Fitting a minibinder to the oily face of a LysR helix-turn-helix

An oily protein surface poses an awkward chemical problem. Hydrocarbon side chains offer few directional bonds, so a partner has to match their shape, while any polar group it buries gives up water and needs something in return. The target here, a bacterial regulatory helix-turn-helix protein of the LysR family from Pseudomonadota, presents such a surface, rich in leucines and fringed with polar groups. The binder is a 69-residue miniprotein that meets it with two helices and the loop between them.

Target sequence: MLSRRKLPSLNALRAFESAGRKLSFRAAADELGVTQGAIAQQVRALEEHLGVTLFQRLPRGLALTPEGANYLVNMTHAFDILTE

Starting binder: EEEEEEEEEEDEELIKAVFKAFSYFSNALREIAKASGAFSEDDIKSFLKDLMPELIAWKKEIIKRRKKK

Here is the predicted structure of the unmutated complex.
Amino acid sequence: MLSRRKLPSLNALRAFESAGRKLSFRAAADELGVTQGAIAQQVRALEEHLGVTLFQRLPRGLALTPEGANYLVNMTHAFDILTE
Amino acid sequence: EEEEEEEEEEDEELIKAVFKAFSYFSNALREIAKASGAFSEDDIKSFLKDLMPELIAWKKEIIKRRKKK
Repeated sequence: MLSRRKLPSLNALRAFESAGRKLSFRAAADELGVTQGAIAQQVRALEEHLGVTLFQRLPRGLALTPEGANYLVNMTHAFDILTE
Repeated sequence: EEEEEEEEEEDEELIKAVFKAFSYFSNALREIAKASGAFSEDDIKSFLKDLMPELIAWKKEIIKRRKKK
């Protein structure tokens, strides 16, 4: 009970995984059936909780940080297993 | 019975998938904690404890939707 504060939700993990795989918050929103703002909020909450930056905004678009890319590999494996 | 046997196979698939997915997520979180010092072991254990029932519920929903047809 006391420790559930600041814990990322499964929704935040799904938002990160989809956005990282597609490199687009809009595409992730479409995939998950939510708004683009909801994806951005969930990703920001996850980054805050982990204490790392997972995405970087470049002039040419959204990209993963090295930490984000590394984290994504395990997340994609996990969700692929769950969705099979 | 046939339903009982099929249900046991689905429970085994559910447990296997959830546990394997949980392992991947745990590895990622521990890697970040080790590199950055962002989380204590207690934080990691608490997070993983809360995550497990959500993974189970979600995998059950996926299996249920697959059988809807």

Every structure and effect described here comes from a computer's assessment of the interface, and none is measured.

At the start, the binder's first helix lays A21, Y24, F25 and A28 along the target helix running from Y71 to L82. Binder F39, in the loop, covers target H49 and L50. From the second helix, F47, L51, E54 and W58 follow the target from L7 to R14, and K59 reaches the target's C-terminus. Each trial makes one or more swaps in the parent sequence, meaning the best design so far, and is judged against it.

What does K20E+S46E+L55A do to the starting binder?

Result: The predicted effect is positive, and this becomes the parent sequence. On the first helix, E20 rests against target I81 as the lysine did. On the second, E46 loses the serine's faint touch on target L7, and A55 only brushes target L10. Elsewhere, binder A21 gains target I81, L29 gains target Y71 and L51 gains target L10. The helices may be settling closer, though no single swap can take the credit.

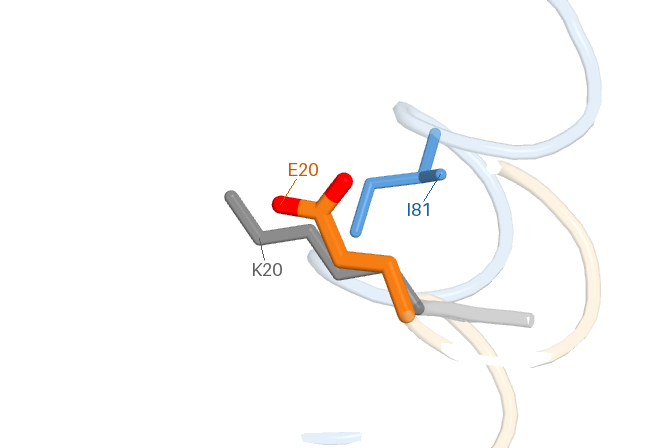
K20E beside target I81, with the old side chain in gray, the new one in orange and target residues in blue. Throughout, dashed lines are the polar contacts of just the one model drawn; the description keeps to bonds found in a majority of the models.

How does A28G, in the first helix, fare?

Result: It is predicted to be helpful and is carried forward. The alanine sat against target Y71 and N74, which the glycine hardly reaches, but neighboring binder N27 now hydrogen bonds to N74. Glycine usually costs a helix some stability, so a plausible reading is that removing the methyl group allows a better approach to the target.

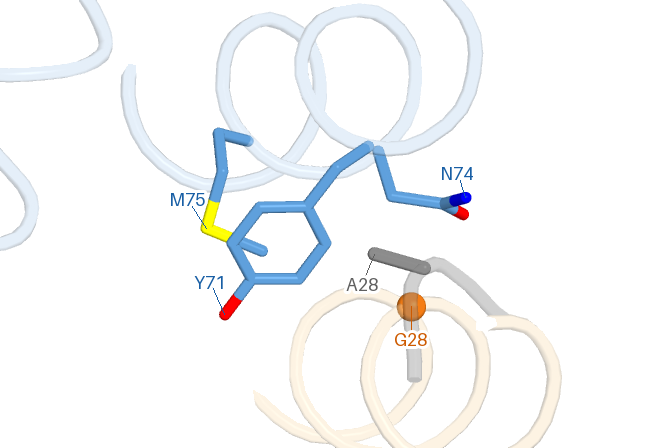
A28G with target Y71, N74 and M75.

What comes of I32L+A35R+A38K, near the end of the first helix and in the loop?

Result: The predicted effect is positive, and all three swaps join the parent sequence. L32 keeps the isoleucine's contacts with target V52 and Y71 and adds E67. R35 reaches target N70, where alanine had no lasting contact, and K38 skims target L50, G51 and V52. Together they seem to extend the interface at this end.

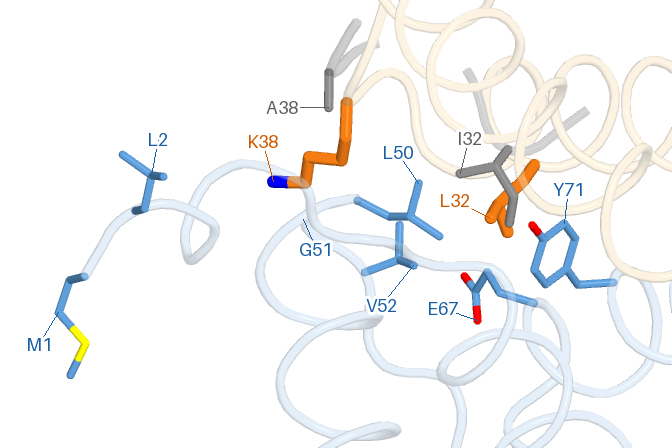
I32L and A38K among target residues including L50, V52, E67 and Y71.

What happens with K38Q+E54N+A55L?

Result: The set is predicted to be harmful, so the parent sequence stays. Q38 settles against target G51, and L55 against target L10. However, binder E54 had touched target S9 and hydrogen bonded to the backbone of L10, and the shorter N54 does neither, although it still meets L10. The bond from binder N27 to target N74 also disappears. A carboxylate suits the exposed backbone NH groups at the start of a helix, so losing E54 may be part of the cost.

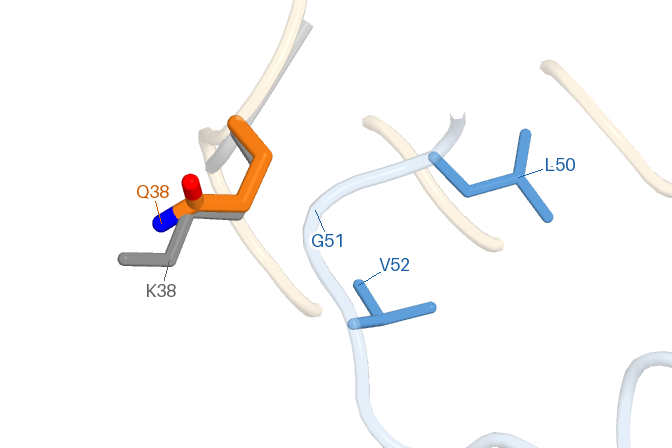
K38Q with target L50, G51 and V52.

How does the first helix take A17V+E31H+L32F?

Result: The predicted effect is strongly negative, and the swaps are dropped. V17 makes firmer contact with target I81, H31 stays as marginal to target N70 as the glutamate was, and F32 adds target L50 to the leucine's partners. Meanwhile, binder N27 loses its bond to target N74, and R35 leaves target N70. The added bulk may shift the helix, but the contacts hardly explain so large a decline.

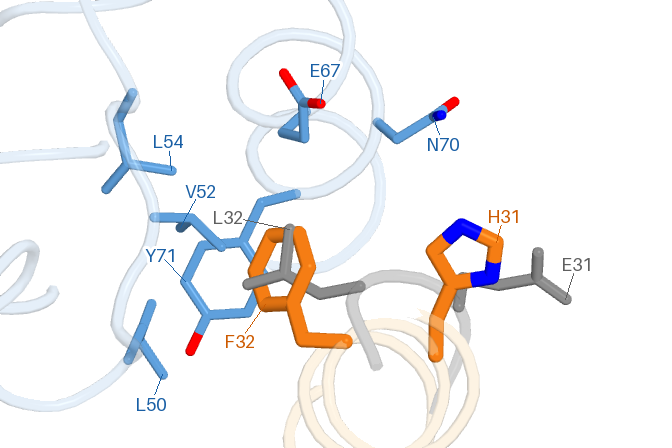
L32F and E31H with target residues including L50, V52, N70 and Y71.

What about L51N+E54D+K59M, all on the second helix?

Result: This is predicted to be very harmful and is discarded. The variant has no reliable placement on the target, so only the old contacts can guide us. L51 lay against target L10 and L13, E54 bonded to the backbone of L10, and K59 bonded to the backbone of target L82 and E84. The swaps make an oily contact polar, shorten one bonding side chain and strip the other of its amine. Any of these could matter.

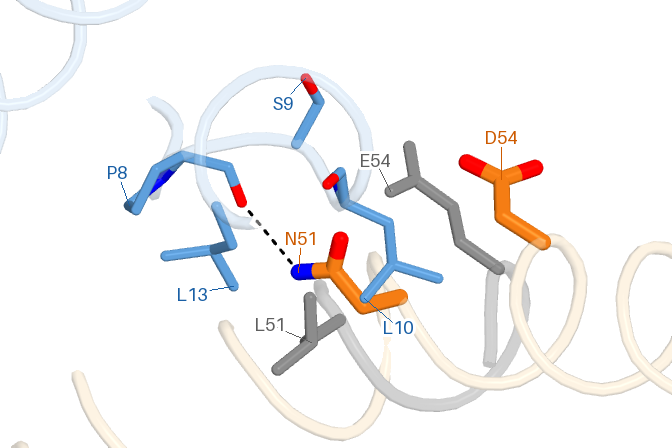
L51N and E54D with target P8, S9, L10 and L13.

Where does A21R+F39T+E54R+I62V lead?

Result: To a strongly negative predicted effect, leaving the parent sequence unchanged. No trustworthy complex emerges. Binder A21 was tucked among target A78, I81 and L82, probably a poor home for a long, charged arginine. The other swaps remove the ring covering target L50, reverse the charge beside the backbone of target L10 and trim the side chain on target T83. Their shares cannot be separated.

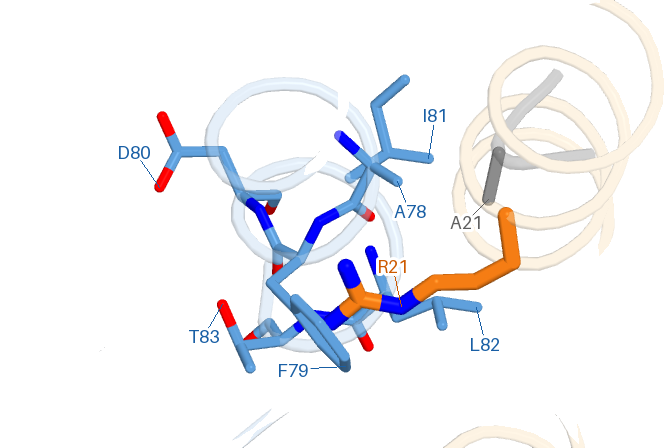
A21R with target residues A78 through T83, the variant laid onto the earlier design's pose.

What is the effect of A17T+A21V+F39M?

Result: It is predicted to be harmful, and nothing is kept. T17 remains peripheral, and M39 still covers target L50. V21 holds target I81 and L82 but loses A78, while binder F25 loses target F79 and L82, and N27 loses its bond to target N74. New contacts from binder A55 and K59 do not compensate. Perhaps the branched valine props the first helix away from the target.

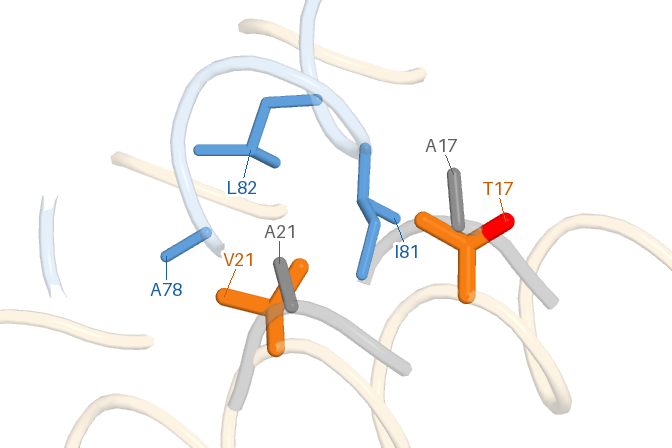
A21V and A17T with target A78, I81 and L82.

How does N27R+D42E+D43E+W58F compare with the parent sequence?

Result: The predicted effect is positive, making this the new parent sequence. R27 lies against target N74 without the asparagine's hydrogen bond, and binder E31 now bonds to N74 instead. E42 and E43, like the aspartates before them, make no lasting target contact here. On the second helix, F58 keeps the tryptophan's contacts with target L10, R14, L82 and T83 and gives up F79, while binder F25 gains target L10. The smaller ring may make room for F25, although that swap is not tested alone.

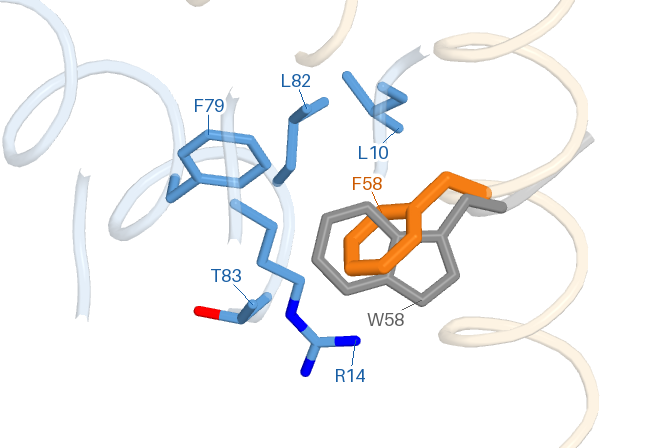
W58F with target L10, R14, F79, L82 and T83.

What follows from Y24L+R27S+L51Q+K59S?

Result: These swaps are predicted to be very harmful and are rejected. The binder's position becomes uncertain. In the parent sequence, Y24 spreads over target H77, A78 and I81, R27 meets target N74, L51 covers target L10 and L13, and K59 bonds to the target's C-terminal backbone. Smaller or more polar replacements plausibly weaken the contacts of both helices at once.

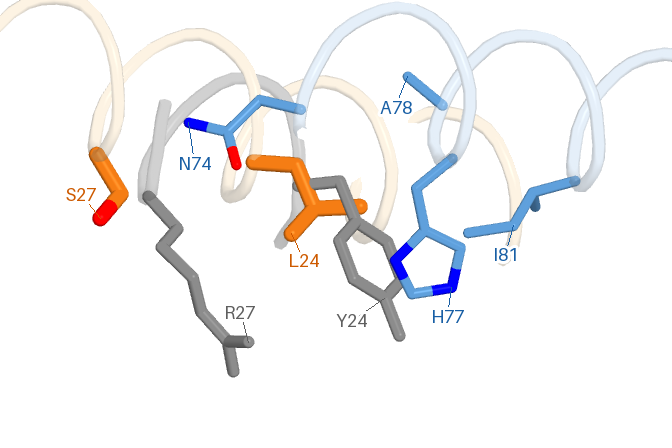
Y24L and R27S with target N74, H77, A78 and I81.

What does F25W do by itself?

Result: Its predicted effect is strongly negative, so F25 stays. The phenylalanine reaches from the first helix into a hydrophobic pocket formed by target L10, L13, M75, A78, F79 and L82. Tryptophan retains most of these neighbors but loses L13, and binder A21 comes away from target I81. A new bond from binder K38 to the backbone of target G51 does not make up for it. The larger ring, with its polar NH, probably fits this pocket poorly.

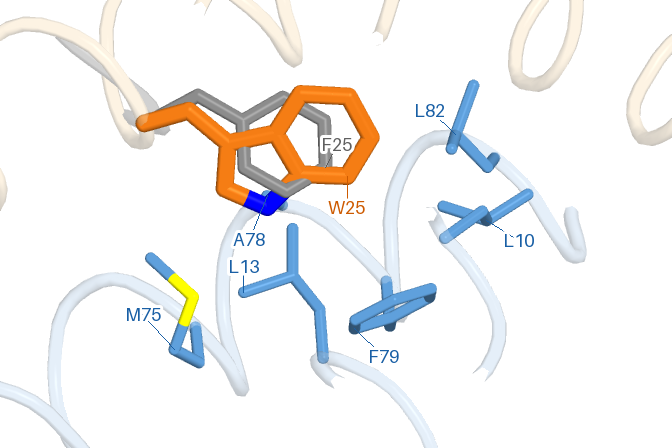
F25W with target L10, L13, M75, A78, F79 and L82.

And F39D, in the loop?

Result: This swap is predicted to be harmful and is not kept. The phenylalanine covered target L50, whereas the aspartate finds no stable partner. Binder F25 also loses target L10 and R35 loses target N70, though Y24 and L29 pick up contacts. A short, charged side chain likely prefers water to the leucine, leaving that patch uncovered.

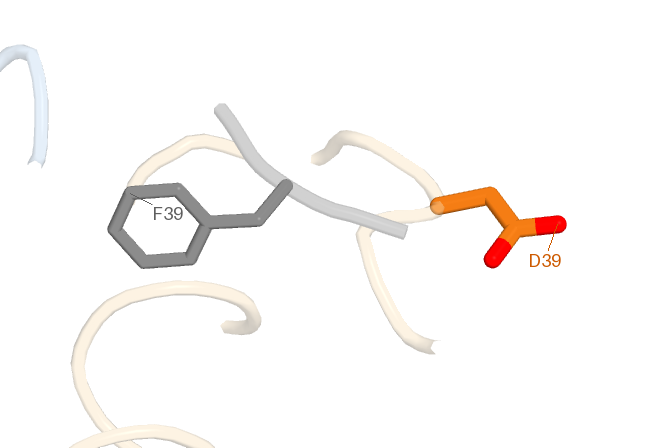
F39D, with the old binder laid onto the new pose and no target residue close enough to draw.

How does E20Y+Y24T+F25W turn out?

Result: The predicted effect is strongly negative, and the parent sequence stands. With no dependable structure, the new contacts are unknown. These first-helix swaps put a ring beside target I81, remove the ring lying across target H77, A78 and I81, and enlarge the side chain in the hydrophobic pocket. F25W was already very harmful alone in the predictions, so little can be learned about the other two.

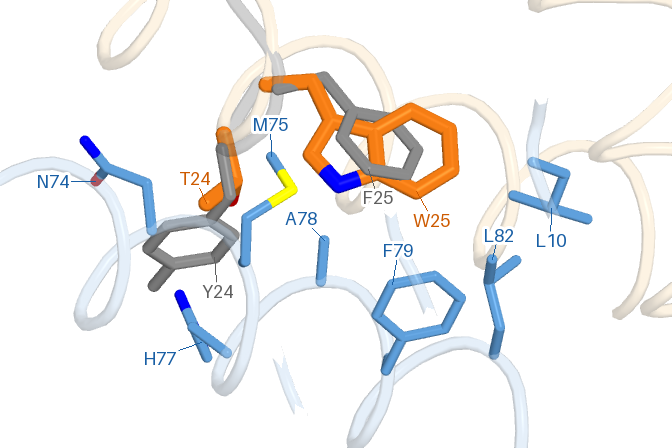
F25W and Y24T with target residues including L10, M75, H77, A78 and F79.

What difference does F58Y make?

Result: It is predicted to be harmless but no real help, so F58 remains. Tyrosine meets the same target residues, L10, R14, L82 and T83, although binder F25 loses target L10. This site has polar neighbors as well as leucines, which may be why it can accommodate a hydroxyl group.

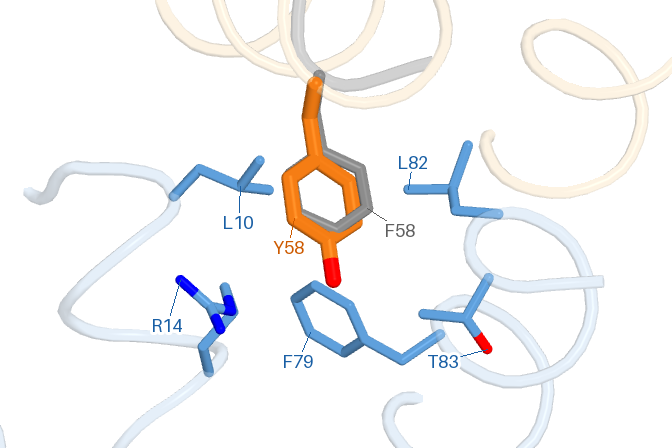
F58Y with target L10, R14, F79, L82 and T83.

What becomes of L29V+K38W+F47Y+L51Y?

Result: The combination is predicted to be very harmful and is set aside. The complex cannot be modelled with confidence. Binder L29 only grazed target L50 and Y71, and K38 lay on target V52. More centrally, F47 sat among target P8, L13, H49 and L50, with L51 against L10 and L13. Two tyrosines could crowd that oily stretch or bury unpaired hydroxyls, though the other swaps may contribute.

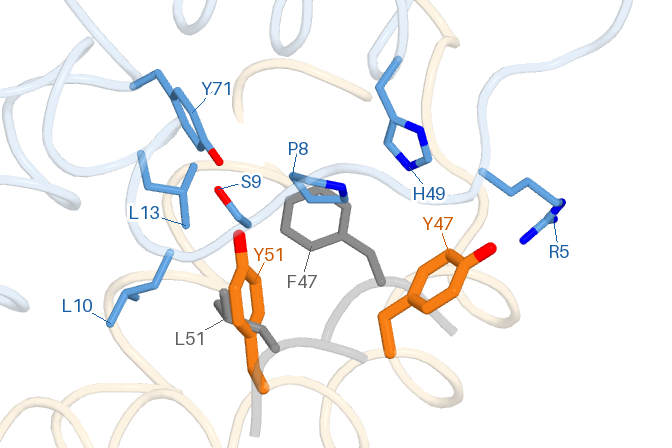
F47Y and L51Y with target residues including P8, L10, L13 and H49, the variant laid onto the earlier design's pose.

How does the binder respond to D11E+S36T+D50K?

Result: The predicted effect is positive, and the parent sequence takes all three. E11 stays clear of the target, as D11 did. T36 turns the serine's glancing contact with target V52 into a firm one. On the second helix, D50 had only brushed target R5, while K50 lies along target L7, P8 and S9. Binder Y24, L29 and F47 also gain target N74, Y71 and L46, respectively. Threonine's methyl group and lysine's long hydrocarbon stem may both suit these nonpolar edges.

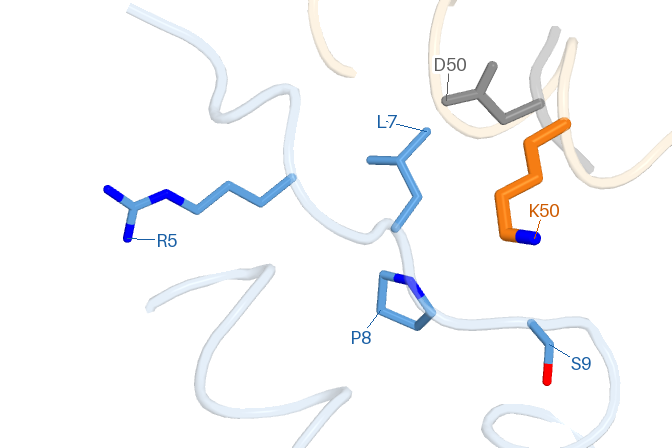
D50K with target R5, L7, P8 and S9.

What does F39L change?

Result: The predicted effect is neutral, and the parent sequence keeps F39. Leucine covers target L50 as the ring did, and binder K38 gains a bond to the backbone of target G51. Set beside F39D, this suggests that the loop position needs hydrophobic surface but not necessarily a ring.

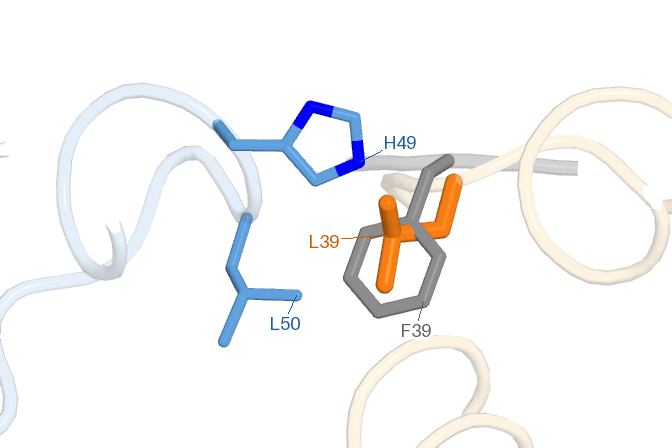
F39L with target H49 and L50.

What is the outcome of A21M+L51N+F58D?

Result: It is predicted to be harmful and is not adopted. M21 loses target A78, as valine did. N51 hydrogen bonds to the backbone of target L10 and still touches L13, but no longer nestles against L10. D58 forms a salt bridge with target R14 and keeps L82, while giving up L10 and T83. Binder F25 also loses target L10 and L82. The new polar bonds apparently do not repay the lost hydrophobic contact.

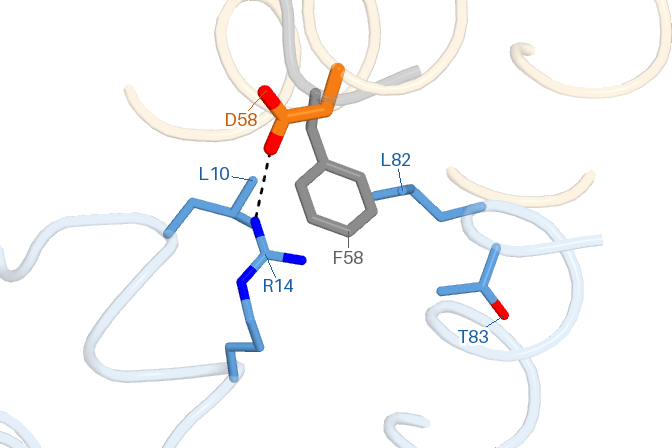
F58D with target L10, R14, L82 and T83.

The best design overall is the parent sequence reached with D11E+S36T+D50K. In full it carries D11E+K20E+N27R+A28G+I32L+A35R+S36T+A38K+D42E+D43E+S46E+D50K+W58F+L55A. It is predicted to be far better than the start, with a confidently modelled interface.

Final binder: EEEEEEEEEEEEELIKAVFEAFSYFSRGLRELAKRTGKFSEEEIKEFLKKLMPEAIAFKKEIIKRRKKK

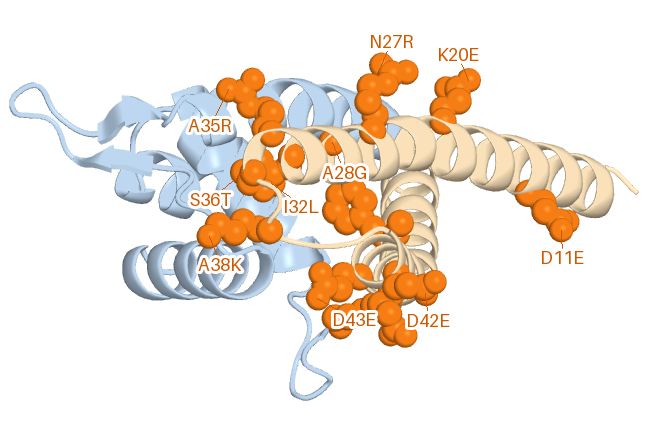
The whole final complex, with the target in pale blue, the binder in pale orange and side chains that differ from the start as orange spheres.

The predictions favor a closely fitted hydrophobic center. Binder position 25 does much better with phenylalanine than tryptophan in the pocket around target L10, L13, M75 and F79. Position 58 takes phenylalanine or tyrosine against target L10, R14 and L82, and position 39 takes phenylalanine or leucine over target L50. Glycine is favored over alanine at 28, facing target Y71 and N74. Alanine at 21, tyrosine at 24, phenylalanine at 47 and leucine at 51 also look worth keeping, though they are only ever replaced alongside other swaps.

Around that center, the favored designs keep binder E54 and K59 bonded to the target's backbone, with E31 bonded to target N74 and with L32, R35, T36 and K50 covering the edges. The predictions argue against extra bulk at 25 and aspartate at 39 and, less directly, against enlarging 21, shortening 54 or putting polar groups at 51.